# Designing a nanobody against a Mycolicibacterium GTP cyclohydrolase

The target was a GTP cyclohydrolase from Mycolicibacterium, possibly just one domain of it. The binding site combined a helical surface with a neighbouring β-strand, and the binder was a 119-residue nanobody (VHH).

Target sequence: MHHVLTITYTQPIEVVDQTRPAHIDWVKAQIDAGKLLLAGRQETGAGGILVTSDIEPADVEAMIATDPYLLAGVAEYDRVGFNAGLRGPGL

Starting nanobody: QVQLVESGGGLVQAGGTLKLSCAASGSTSSIILMAWYRQAPGKQRELVASIISDGTTYYADSVKGRFTISKDNAENTLYLRMNSLKPEDTAVYYCKAYVLGSDRSYRYWGQGTQVTVSS

Predicted starting complex, target first:
């Protein structure tokens, strides 16, 4: 199952920016581990979006629990799981 | 569903020590993070410390070296040991549990416990 993860900032951007370098390093590590396909910032600036590879819900929970943003209390997650019935080229 | 009940607050002199407890009940196996927040009069609620299931912790700068968060997984109880208390630590302290559901996340709060530090 793939998962769309929505990150919503819960602190002012100046406070979030203090943790952002650690969060970016964490995102890169999850990509390198094959857990994330795509990560980016929301158009509104209110947070970020992550799209996972085909992983179990328990693996998503374990991954999110280690996000520096969550530990530092500057962001929160919402999750929508879906089954990929159709795929674009290269996915 | 998760219920959280804090205890251990009270009045203490500056430099003193308190230990807060938060008993969690209900669907506690789904909790991925627990935390202590505090709210002083006229101020916004702020994170004090957090802990995840593998024991990794985070502390706000204002409490580093003075406060210790821990969790007893067998008892589903979160602790905050507060040493070297200052008048600035006076607040209502809240326990938080963070649960990632199948469709969204859920945040559960306790009722709060008052900590008052006199000079």
């Amino acid at each position: 199952m793939h998962h769309v993860l929505t990150i919503t900032y819960t602190q002012p951007i100046e406070v979030v920016d203090q943790t952002r370098p650690a969060h970016i390093d964490w995102v890169k590590a999850q990509i390198d581990a094959g857990k994330l396909l795509l990560a980016g910032r929301q158009e509104t600036g209110a947070g970020g979006i992550l799209v996972t590879s085909d992983i179990e819900p328990a693996d998503v929970e374990a991954m999110i629990a280690t996000d520096p943003y969550l530990l530092a209390g500057v962001a929160e997650y919402d999750r929508v799981g879906f089954n990929a019935g159709l795929r674009g080229p290269g996915l | 569903q998760v219920q959280l009940v804090e205890s251990g607050g009270g009045l203490v002199q500056a430099g003193g020590t308190l230990k807060l407890s938060c008993a969690a009940s209900g669907s506690t196996s789904s909790i991925i993070l627990m935390a202590w927040y505090r709210q002083a009069p006229g101020k916004q609620r702020e994170l004090v410390a957090s802990i995840i299931s593998d024991g990794t912790t985070y502390y706000a700068d204002s409490v580093k070296g003075r406060f210790t968060i821990s969790k007893d997984n067998a008892e589903n109880t979160l602790y905050l040991r507060m040493n070297s208390l200052k008048p600035e630590d006076t607040a209502v302290y809240y326990c938080k549990a963070y649960v990632l559901g199948s469709d969204r996340s859920y945040r559960y709060w306790g009722q709060g416990t008052q900590v008052t530090v006199s000079s």

All structures here were computed, and every effect on binding was a judgement from a predicted interface, not a measurement. Numbering runs sequentially along each chain, without an antibody scheme. Residues numbered from 61 to 80 below belong to the target, and all others to the nanobody.

In the starting model, CDR1, CDR2 and framework Leu47 covered the target's helical surface around Ala65, Leu70, Leu71 and Ala72. CDR3 lay along the strand from Glu76 to Arg79. Each mutant was made from the best design so far and compared with it.

## CDR2 and the CDR3 backbone along the strand

The first mutant was Ser50Val/Arg104Lys/Ser105Gly. Ser50 had hydrogen-bonded to the target's Leu71 backbone, Arg104 had grazed Asp78 and Arg79, and Ser105 had hydrogen-bonded to the Tyr77 backbone and to Asp78. The combination was predicted to impair binding severely, and no reliable complex emerged. Losing both serine hydroxyls may have mattered, but the three replacements could not be judged separately.

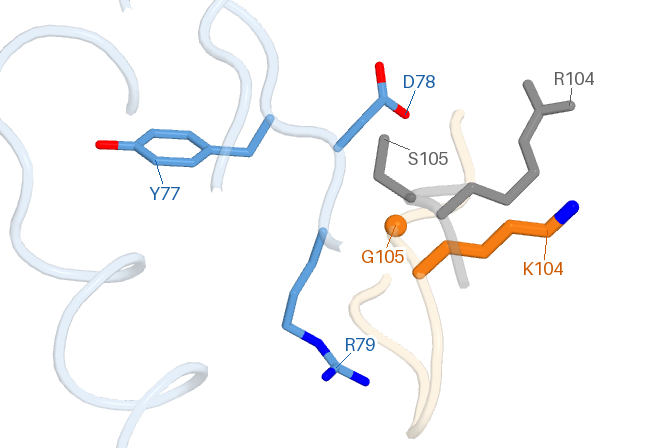
Ser105Gly and Arg104Lys near Tyr77, Asp78 and Arg79, with old side chains in gray, new ones in orange and target residues in blue. Throughout, dashed lines are the polar contacts of just the one model drawn; the discussion ignores those that don't recur across predictions.

Ser50Thr/Tyr58His/Tyr98Thr changed the same serine and two aromatics. Tyr58 had rested on the target's Leu71 and Ala72, while Tyr98 had lain against Leu70 and Glu76 and hydrogen-bonded to the Tyr77 backbone. Affinity was expected to fall, and the binding mode was uncertain. Smaller residues in place of both tyrosines plausibly left the leucines less well covered.

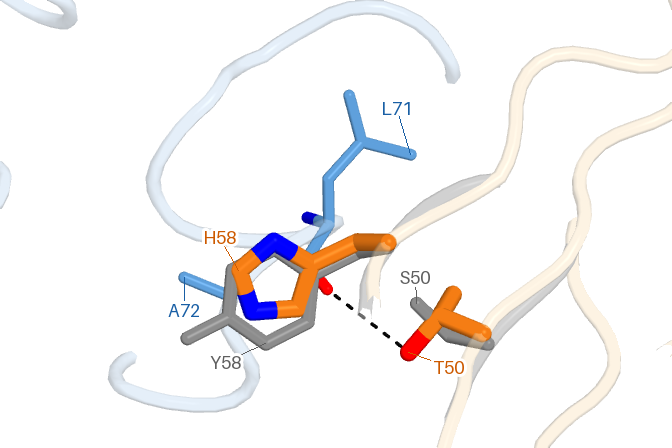
Tyr58His and Ser50Thr beside the target's Leu71 and Ala72.

Asp103Gly removed a CDR3 side chain from a residue that had only brushed the target's Arg79 and Val80. It was predicted to improve binding and was carried forward. Gly103 made a main-chain hydrogen bond with the Arg79 backbone. Glycine tolerates backbone angles that other residues find costly, which may have let the loop settle against the strand.

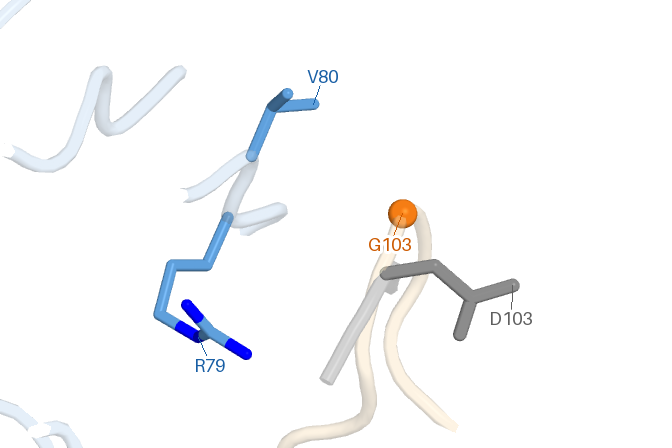
Asp103Gly next to the target's Arg79 and Val80.

Tyr58Phe took the hydroxyl off the CDR2 ring that covered the target's Leu71 and Ala72. Predicted binding was essentially unchanged, so tyrosine stayed. Phenylalanine touched the same residues, suggesting that the ring made the contact and the hydroxyl added little.

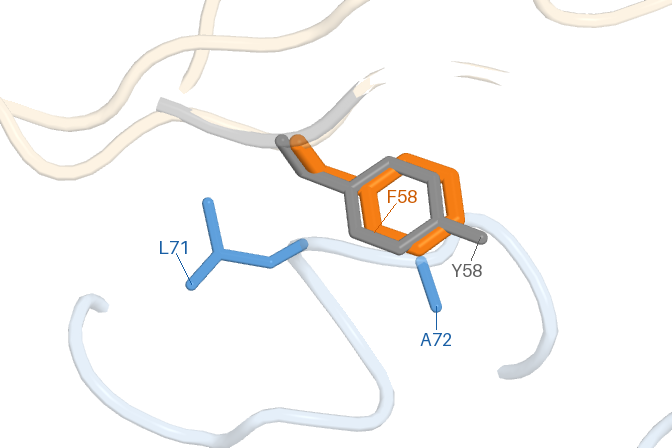
Tyr58Phe over the target's Leu71 and Ala72.

Ser105Thr added a methyl group to a residue that had hydrogen-bonded to the target's Tyr77 backbone and, through its own main chain, to Asp78. This was expected to reduce affinity sharply, and the nanobody could no longer be placed with confidence. Since threonine keeps the hydroxyl, the likely problem was its β-branch crowding a spot where the chains ran close together.

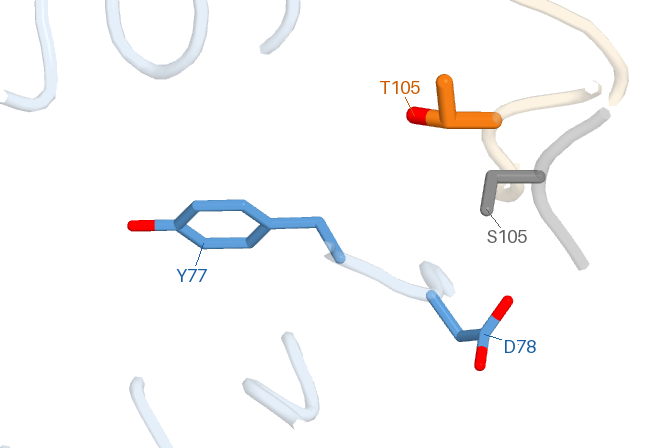
Ser105Thr near the target's Tyr77 and Asp78, with the mutant laid onto the earlier design's pose.

Ile32Ser/Ser50Asn/Gly101Pro touched all three CDRs. Ile32 had sat lightly against the target's Glu61, Ile64, Ala65 and Leu70, Ser50 had bonded to the Leu71 backbone, and Gly101 now only skimmed Arg79. A large loss of binding was predicted, with no dependable pose. Proline could have distorted CDR3, although either of the other replacements might equally have been responsible.

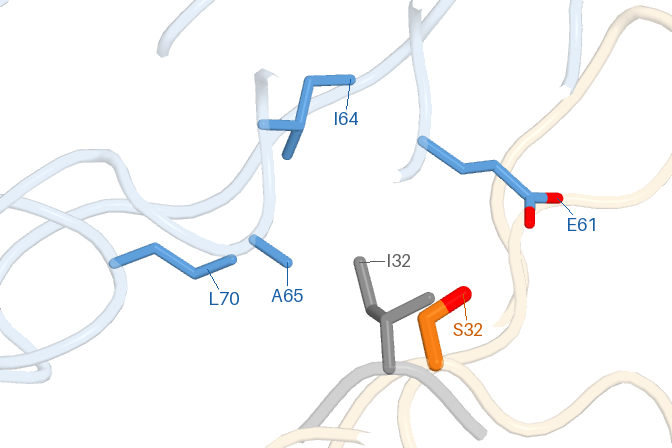
Ile32Ser facing the target's Glu61, Ile64, Ala65 and Leu70.

## CDR2 and the base of CDR3

Thr57Ser trimmed a CDR2 residue that had no consistent contact with the target. It was expected to enhance affinity, and this mutant became the best design so far. Ser57 made no lasting contact either, so the interface offered no explanation.

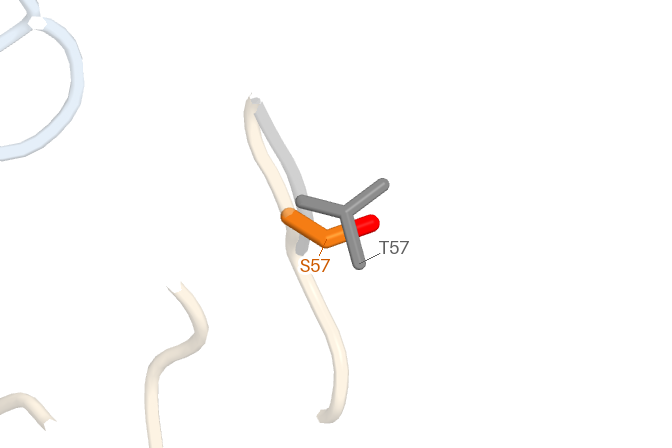
Thr57Ser, with no target residue close enough to be drawn.

Tyr58Phe was then tried alongside Ser57, with the tyrosine still lying on the target's Leu71 and Ala72. Again the prediction showed no real change in binding, and the replacement was not kept. Phenylalanine preserved those contacts, so the two rings appeared interchangeable.

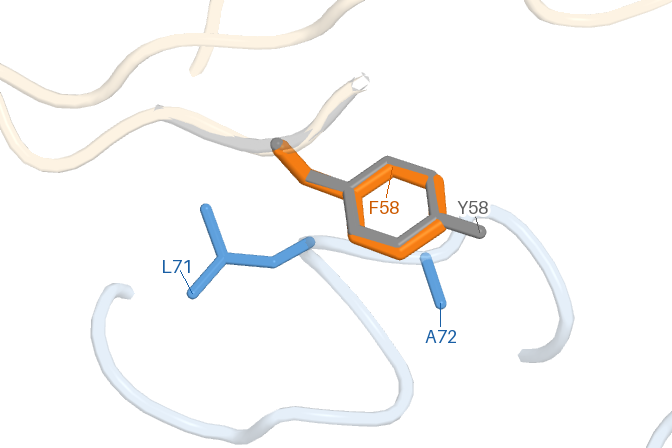
Tyr58Phe against the target's Leu71 and Ala72.

Tyr58Phe/Lys96Val/Ser105Gly paired that ring swap over Leu71 and Ala72 with two CDR3 replacements. Lys96 had formed a salt bridge with the target's Glu76, and Ser105 had hydrogen-bonded to Tyr77 and Asp78. Together they were predicted to improve binding, and all three were carried forward.

Phe58 kept its contacts, Val96 had no stable partner on the target, and Gly105 bonded backbone to backbone with Tyr77. Elsewhere, Ile32 shifted from Glu61 to Ala65, Ile52 reached Thr66, and the Gly101 backbone bonded to Arg79. Tyr98 lost touch with Glu76, and Leu100 with Glu61. Because Tyr58Phe alone had been neutral, the gain probably came from one or both CDR3 replacements, perhaps through a closer fit to the strand. The result also suggested that Ser105Gly alone did not explain the first mutant's loss.

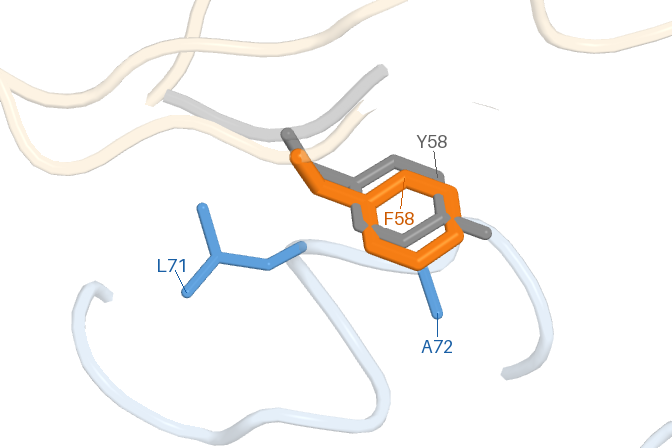
Tyr58Phe at the target's Leu71 and Ala72.

## The leucine patch and the CDR3 turn

In Ile32Gly/Leu33Glu/Ser50Phe, the old residues had all faced the target's helical surface: Ile32 on Ala65, Leu33 on Leu70 and Leu71, and Ser50 bonded to the Leu71 backbone. The mutant was predicted to impair binding heavily and gave no credible docked structure. A carboxylate against leucines and a bulky ring in a serine's place were both plausible causes.

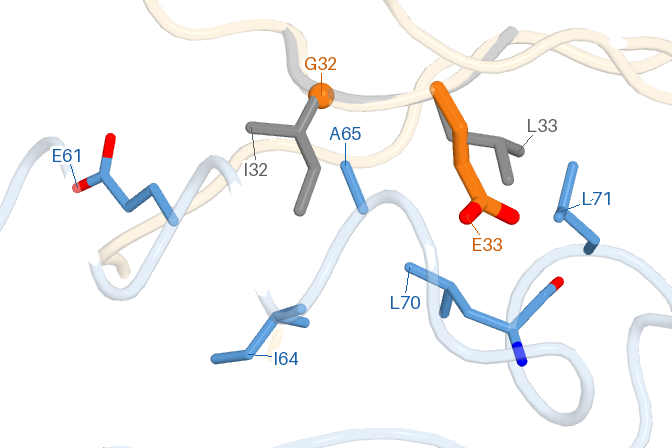
Leu33Glu and Ile32Gly near the target's Glu61, Ile64, Ala65, Leu70 and Leu71, with the mutant laid onto the earlier design's pose.

Tyr98His shortened the CDR3 side chain that had pressed on the target's Leu70 and hydrogen-bonded to the Tyr77 backbone. Expected affinity dropped steeply. His98 still touched Leu70, but the hydrogen bond was gone. Ile32 moved from Ala65 to Glu61 and Leu70, and Leu100 picked up Asp78. Histidine was probably too short to serve both the helix and the strand as tyrosine had.

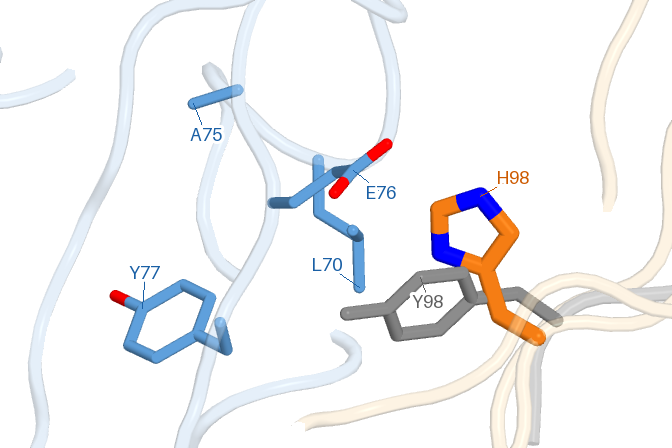
Tyr98His among the target's Leu70, Ala75, Glu76 and Tyr77.

Leu33Phe/Gly101Arg/Gly103Leu enlarged three residues. Leu33 had covered the target's Leu70 and Leu71, and both glycines had used their backbones to hydrogen-bond to Arg79. Binding was predicted to suffer greatly, and no well-defined complex formed. The new side chains may have disrupted the turn, with Arg101 also bringing positive charge near Arg79, though Phe33 could have contributed.

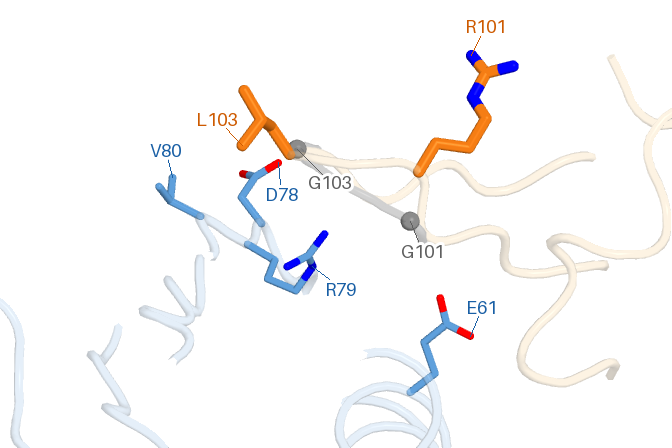
Gly103Leu and Gly101Arg near the target's Glu61, Asp78, Arg79 and Val80.

Gly103Ser added just a small side chain to the glycine that paired with the target's Arg79 backbone. It was expected to reduce affinity. Ser103 kept that bond, but Gly101 lost its own bond to Arg79. Leu100 moved from Tyr77 to Glu61 and Arg79, and Ile32 from Ala65 to Glu61. Even serine seemed enough to change how the loop sat.

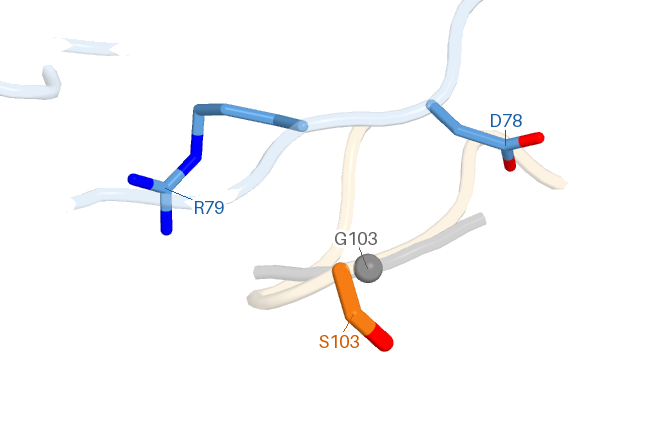
Gly103Ser beside the target's Asp78 and Arg79.

Leu33Val/Phe58Tyr/Arg107Lys made three conservative swaps. Leu33 had touched the target's Leu70 and Leu71, Phe58 had touched Leu71 and Ala72, and Arg107 had formed a salt bridge with Glu76. The set was predicted to impair binding. Tyr58 and Lys107 kept the old contacts, and Arg104 gained a salt bridge with Asp78. However, Val33 no longer reached Leu71, Ile32 left Ala65, and Ile52 left Thr66. Thinner coverage of the helical surface was the likeliest cause, although no replacement was isolated here.

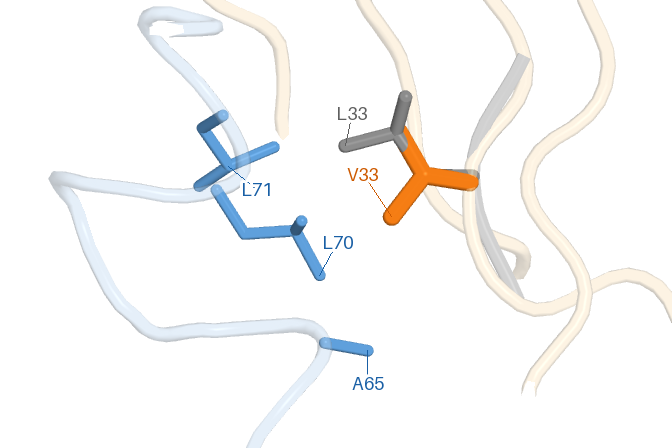
Leu33Val near the target's Ala65, Leu70 and Leu71.

## Where the helical surface meets the strand

Phe58Ile/Leu100Met/Gly101Tyr altered the ring on the target's Leu71 and Ala72, the leucine lying against Ile64 and Tyr77, and a glycine bonded to Arg79. A major reduction in affinity was expected. Ile58 retained its partners, Met100 touched Glu61 and Ile64 but not Tyr77, and Tyr101 held no consistent contact. The lost contacts were in CDR3, which pointed to that loop without proving it.

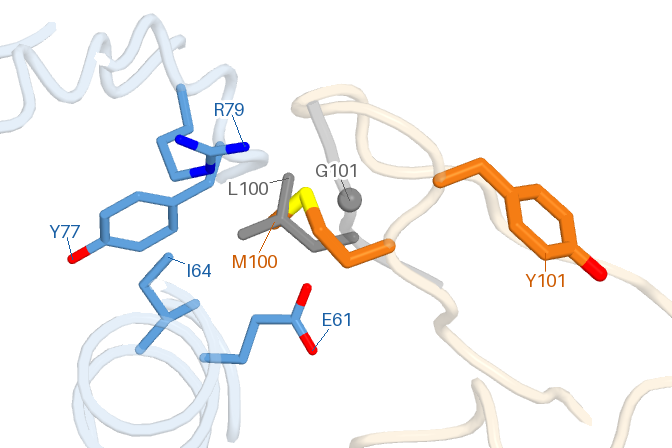
Leu100Met and Gly101Tyr near the target's Glu61, Ile64, Tyr77 and Arg79.

Gly103Val put a branched side chain on the glycine paired with the target's Arg79 backbone. This was predicted to impair binding. The pairing survived, and the Ser102 backbone also bonded to Arg79. But Leu100 left Ile64 and Tyr77 for Glu61, and Ile32 again traded Ala65 for Glu61. As with serine, a side chain here apparently pulled neighbouring residues away from their nonpolar partners.

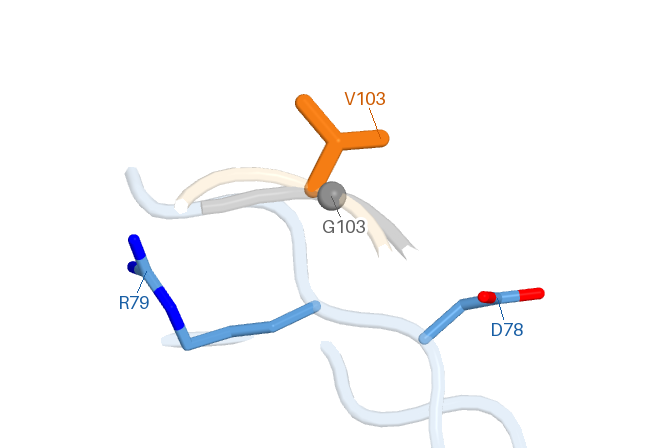
Gly103Val beside the target's Asp78 and Arg79.

Tyr98Arg placed a positive charge where tyrosine had contacted the target's Leu70 and bonded to the Tyr77 backbone. It was expected to reduce affinity substantially. Arg98 still touched Leu70 and formed a salt bridge with Glu76, which Arg107 also leaned against. The Tyr77 bond disappeared, as did the contacts of Ile32 with Ala65 and Ile52 with Thr66. Histidine had lost the same bond, so it probably mattered more than an added charge pair.

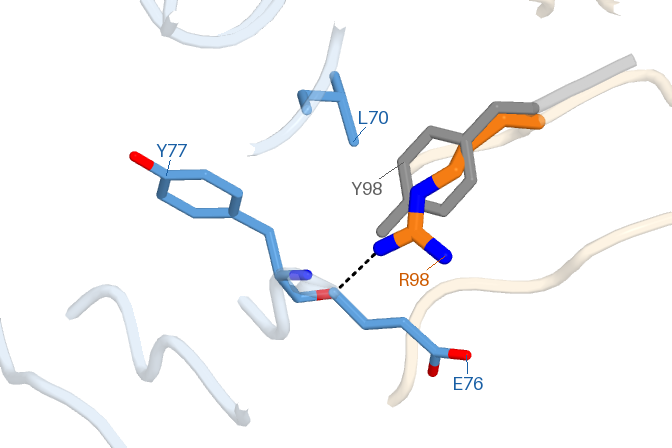
Tyr98Arg among the target's Leu70, Glu76 and Tyr77.

Ile32Phe enlarged the CDR1 residue resting on the target's Ala65. The prediction was for strongly impaired binding. Phe32 spread across Glu61, Ile64, Ala65 and Leu70, Leu100 reached Arg79, and the Gly105 backbone bonded to Asp78, while Ile52 lost Thr66. These mostly added contacts did not explain the loss, though the ring may have wedged the surfaces out of their best fit.

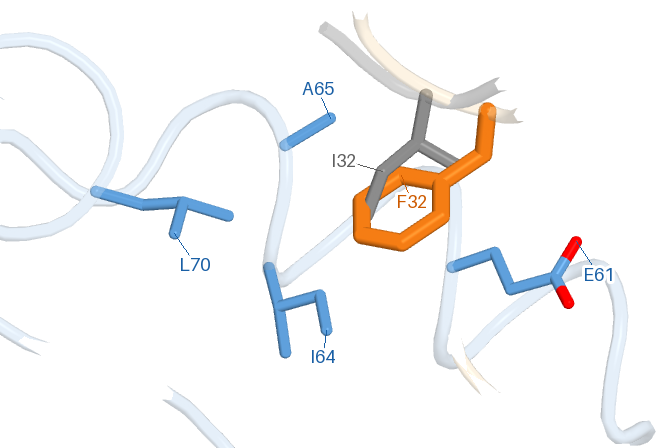
Ile32Phe against the target's Glu61, Ile64, Ala65 and Leu70.

Phe58Met/Leu100Ile/Gly101Arg revisited the ring on the target's Leu71 and Ala72, the leucine on Ile64 and Tyr77, and the glycine bonded to Arg79. It was predicted to impair binding markedly. Met58 kept its partners, Ile100 touched only Ile64, and Arg101 found no stable contact. The same links to Tyr77 and Arg79 had been lost with Met100 and Tyr101, again implicating CDR3, although the missing ring at 58 could also have counted.

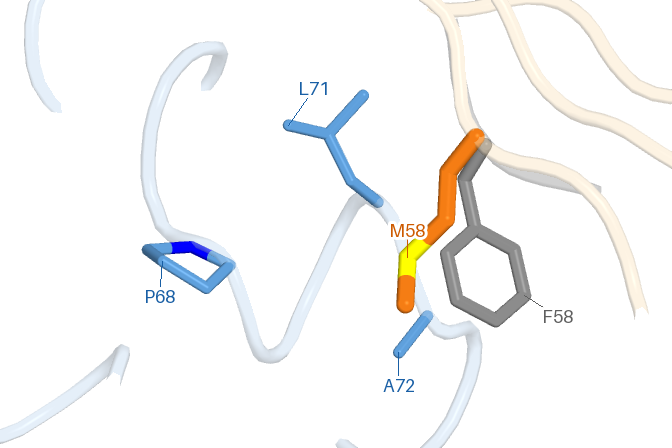
Phe58Met near the target's Pro68, Leu71 and Ala72.

## The whole interface

The best design overall was Thr57Ser/Tyr58Phe/Lys96Val/Asp103Gly/Ser105Gly. It was predicted to bind far better than the starting nanobody, with moderate confidence in the modelled interface.

Final nanobody: QVQLVESGGGLVQAGGTLKLSCAASGSTSSIILMAWYRQAPGKQRELVASIISDGTSFYADSVKGRFTISKDNAENTLYLRMNSLKPEDTAVYYCVAYVLGSGRGYRYWGQGTQVTVSS

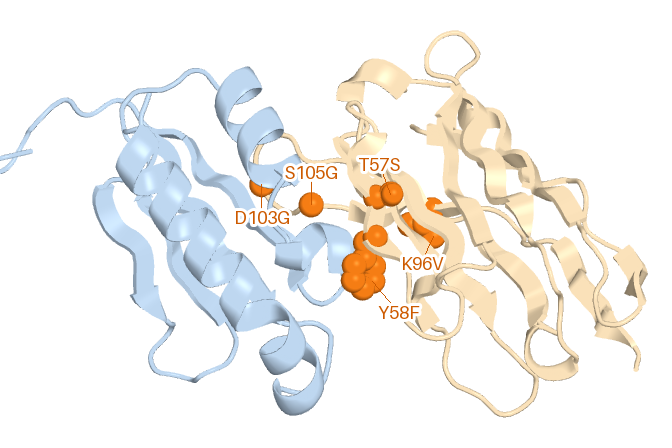
The final complex, with the target in pale blue, the nanobody in pale orange and the side chains that differ from the start as orange spheres.

On the target's helical surface, the predictions favored well-fitted nonpolar side chains: Ile32 on Ala65, Leu33 on Leu70 and Leu71, Leu47 on Ala72, Ile52 on Ala65 and Thr66, and either phenylalanine or tyrosine at 58. Ser50 supplied a hydrogen bond to the Leu71 backbone. Every mutant that replaced it fared worse, although it was never changed alone. Serine at 57 was preferred for reasons the contacts did not reveal.

Along the strand, the predictions favored a slim CDR3 bonded through its main chain, with Gly101 and Gly103 at Arg79, Arg104 at Asp78, and Gly105 at Tyr77. The evidence for glycine was clearest at 103, since the glycines at 101 and 105 were assessed only in combinations. Tyr98 and Leu100 bridged helix and strand, and Arg107 paired with Glu76, while the Lys96 salt bridge appeared dispensable.

The predictions argued against side chains at 103, threonine at 105, a bulky ring at 32, and replacements for Tyr98 that gave up its bond to the Tyr77 backbone, even in exchange for a salt bridge.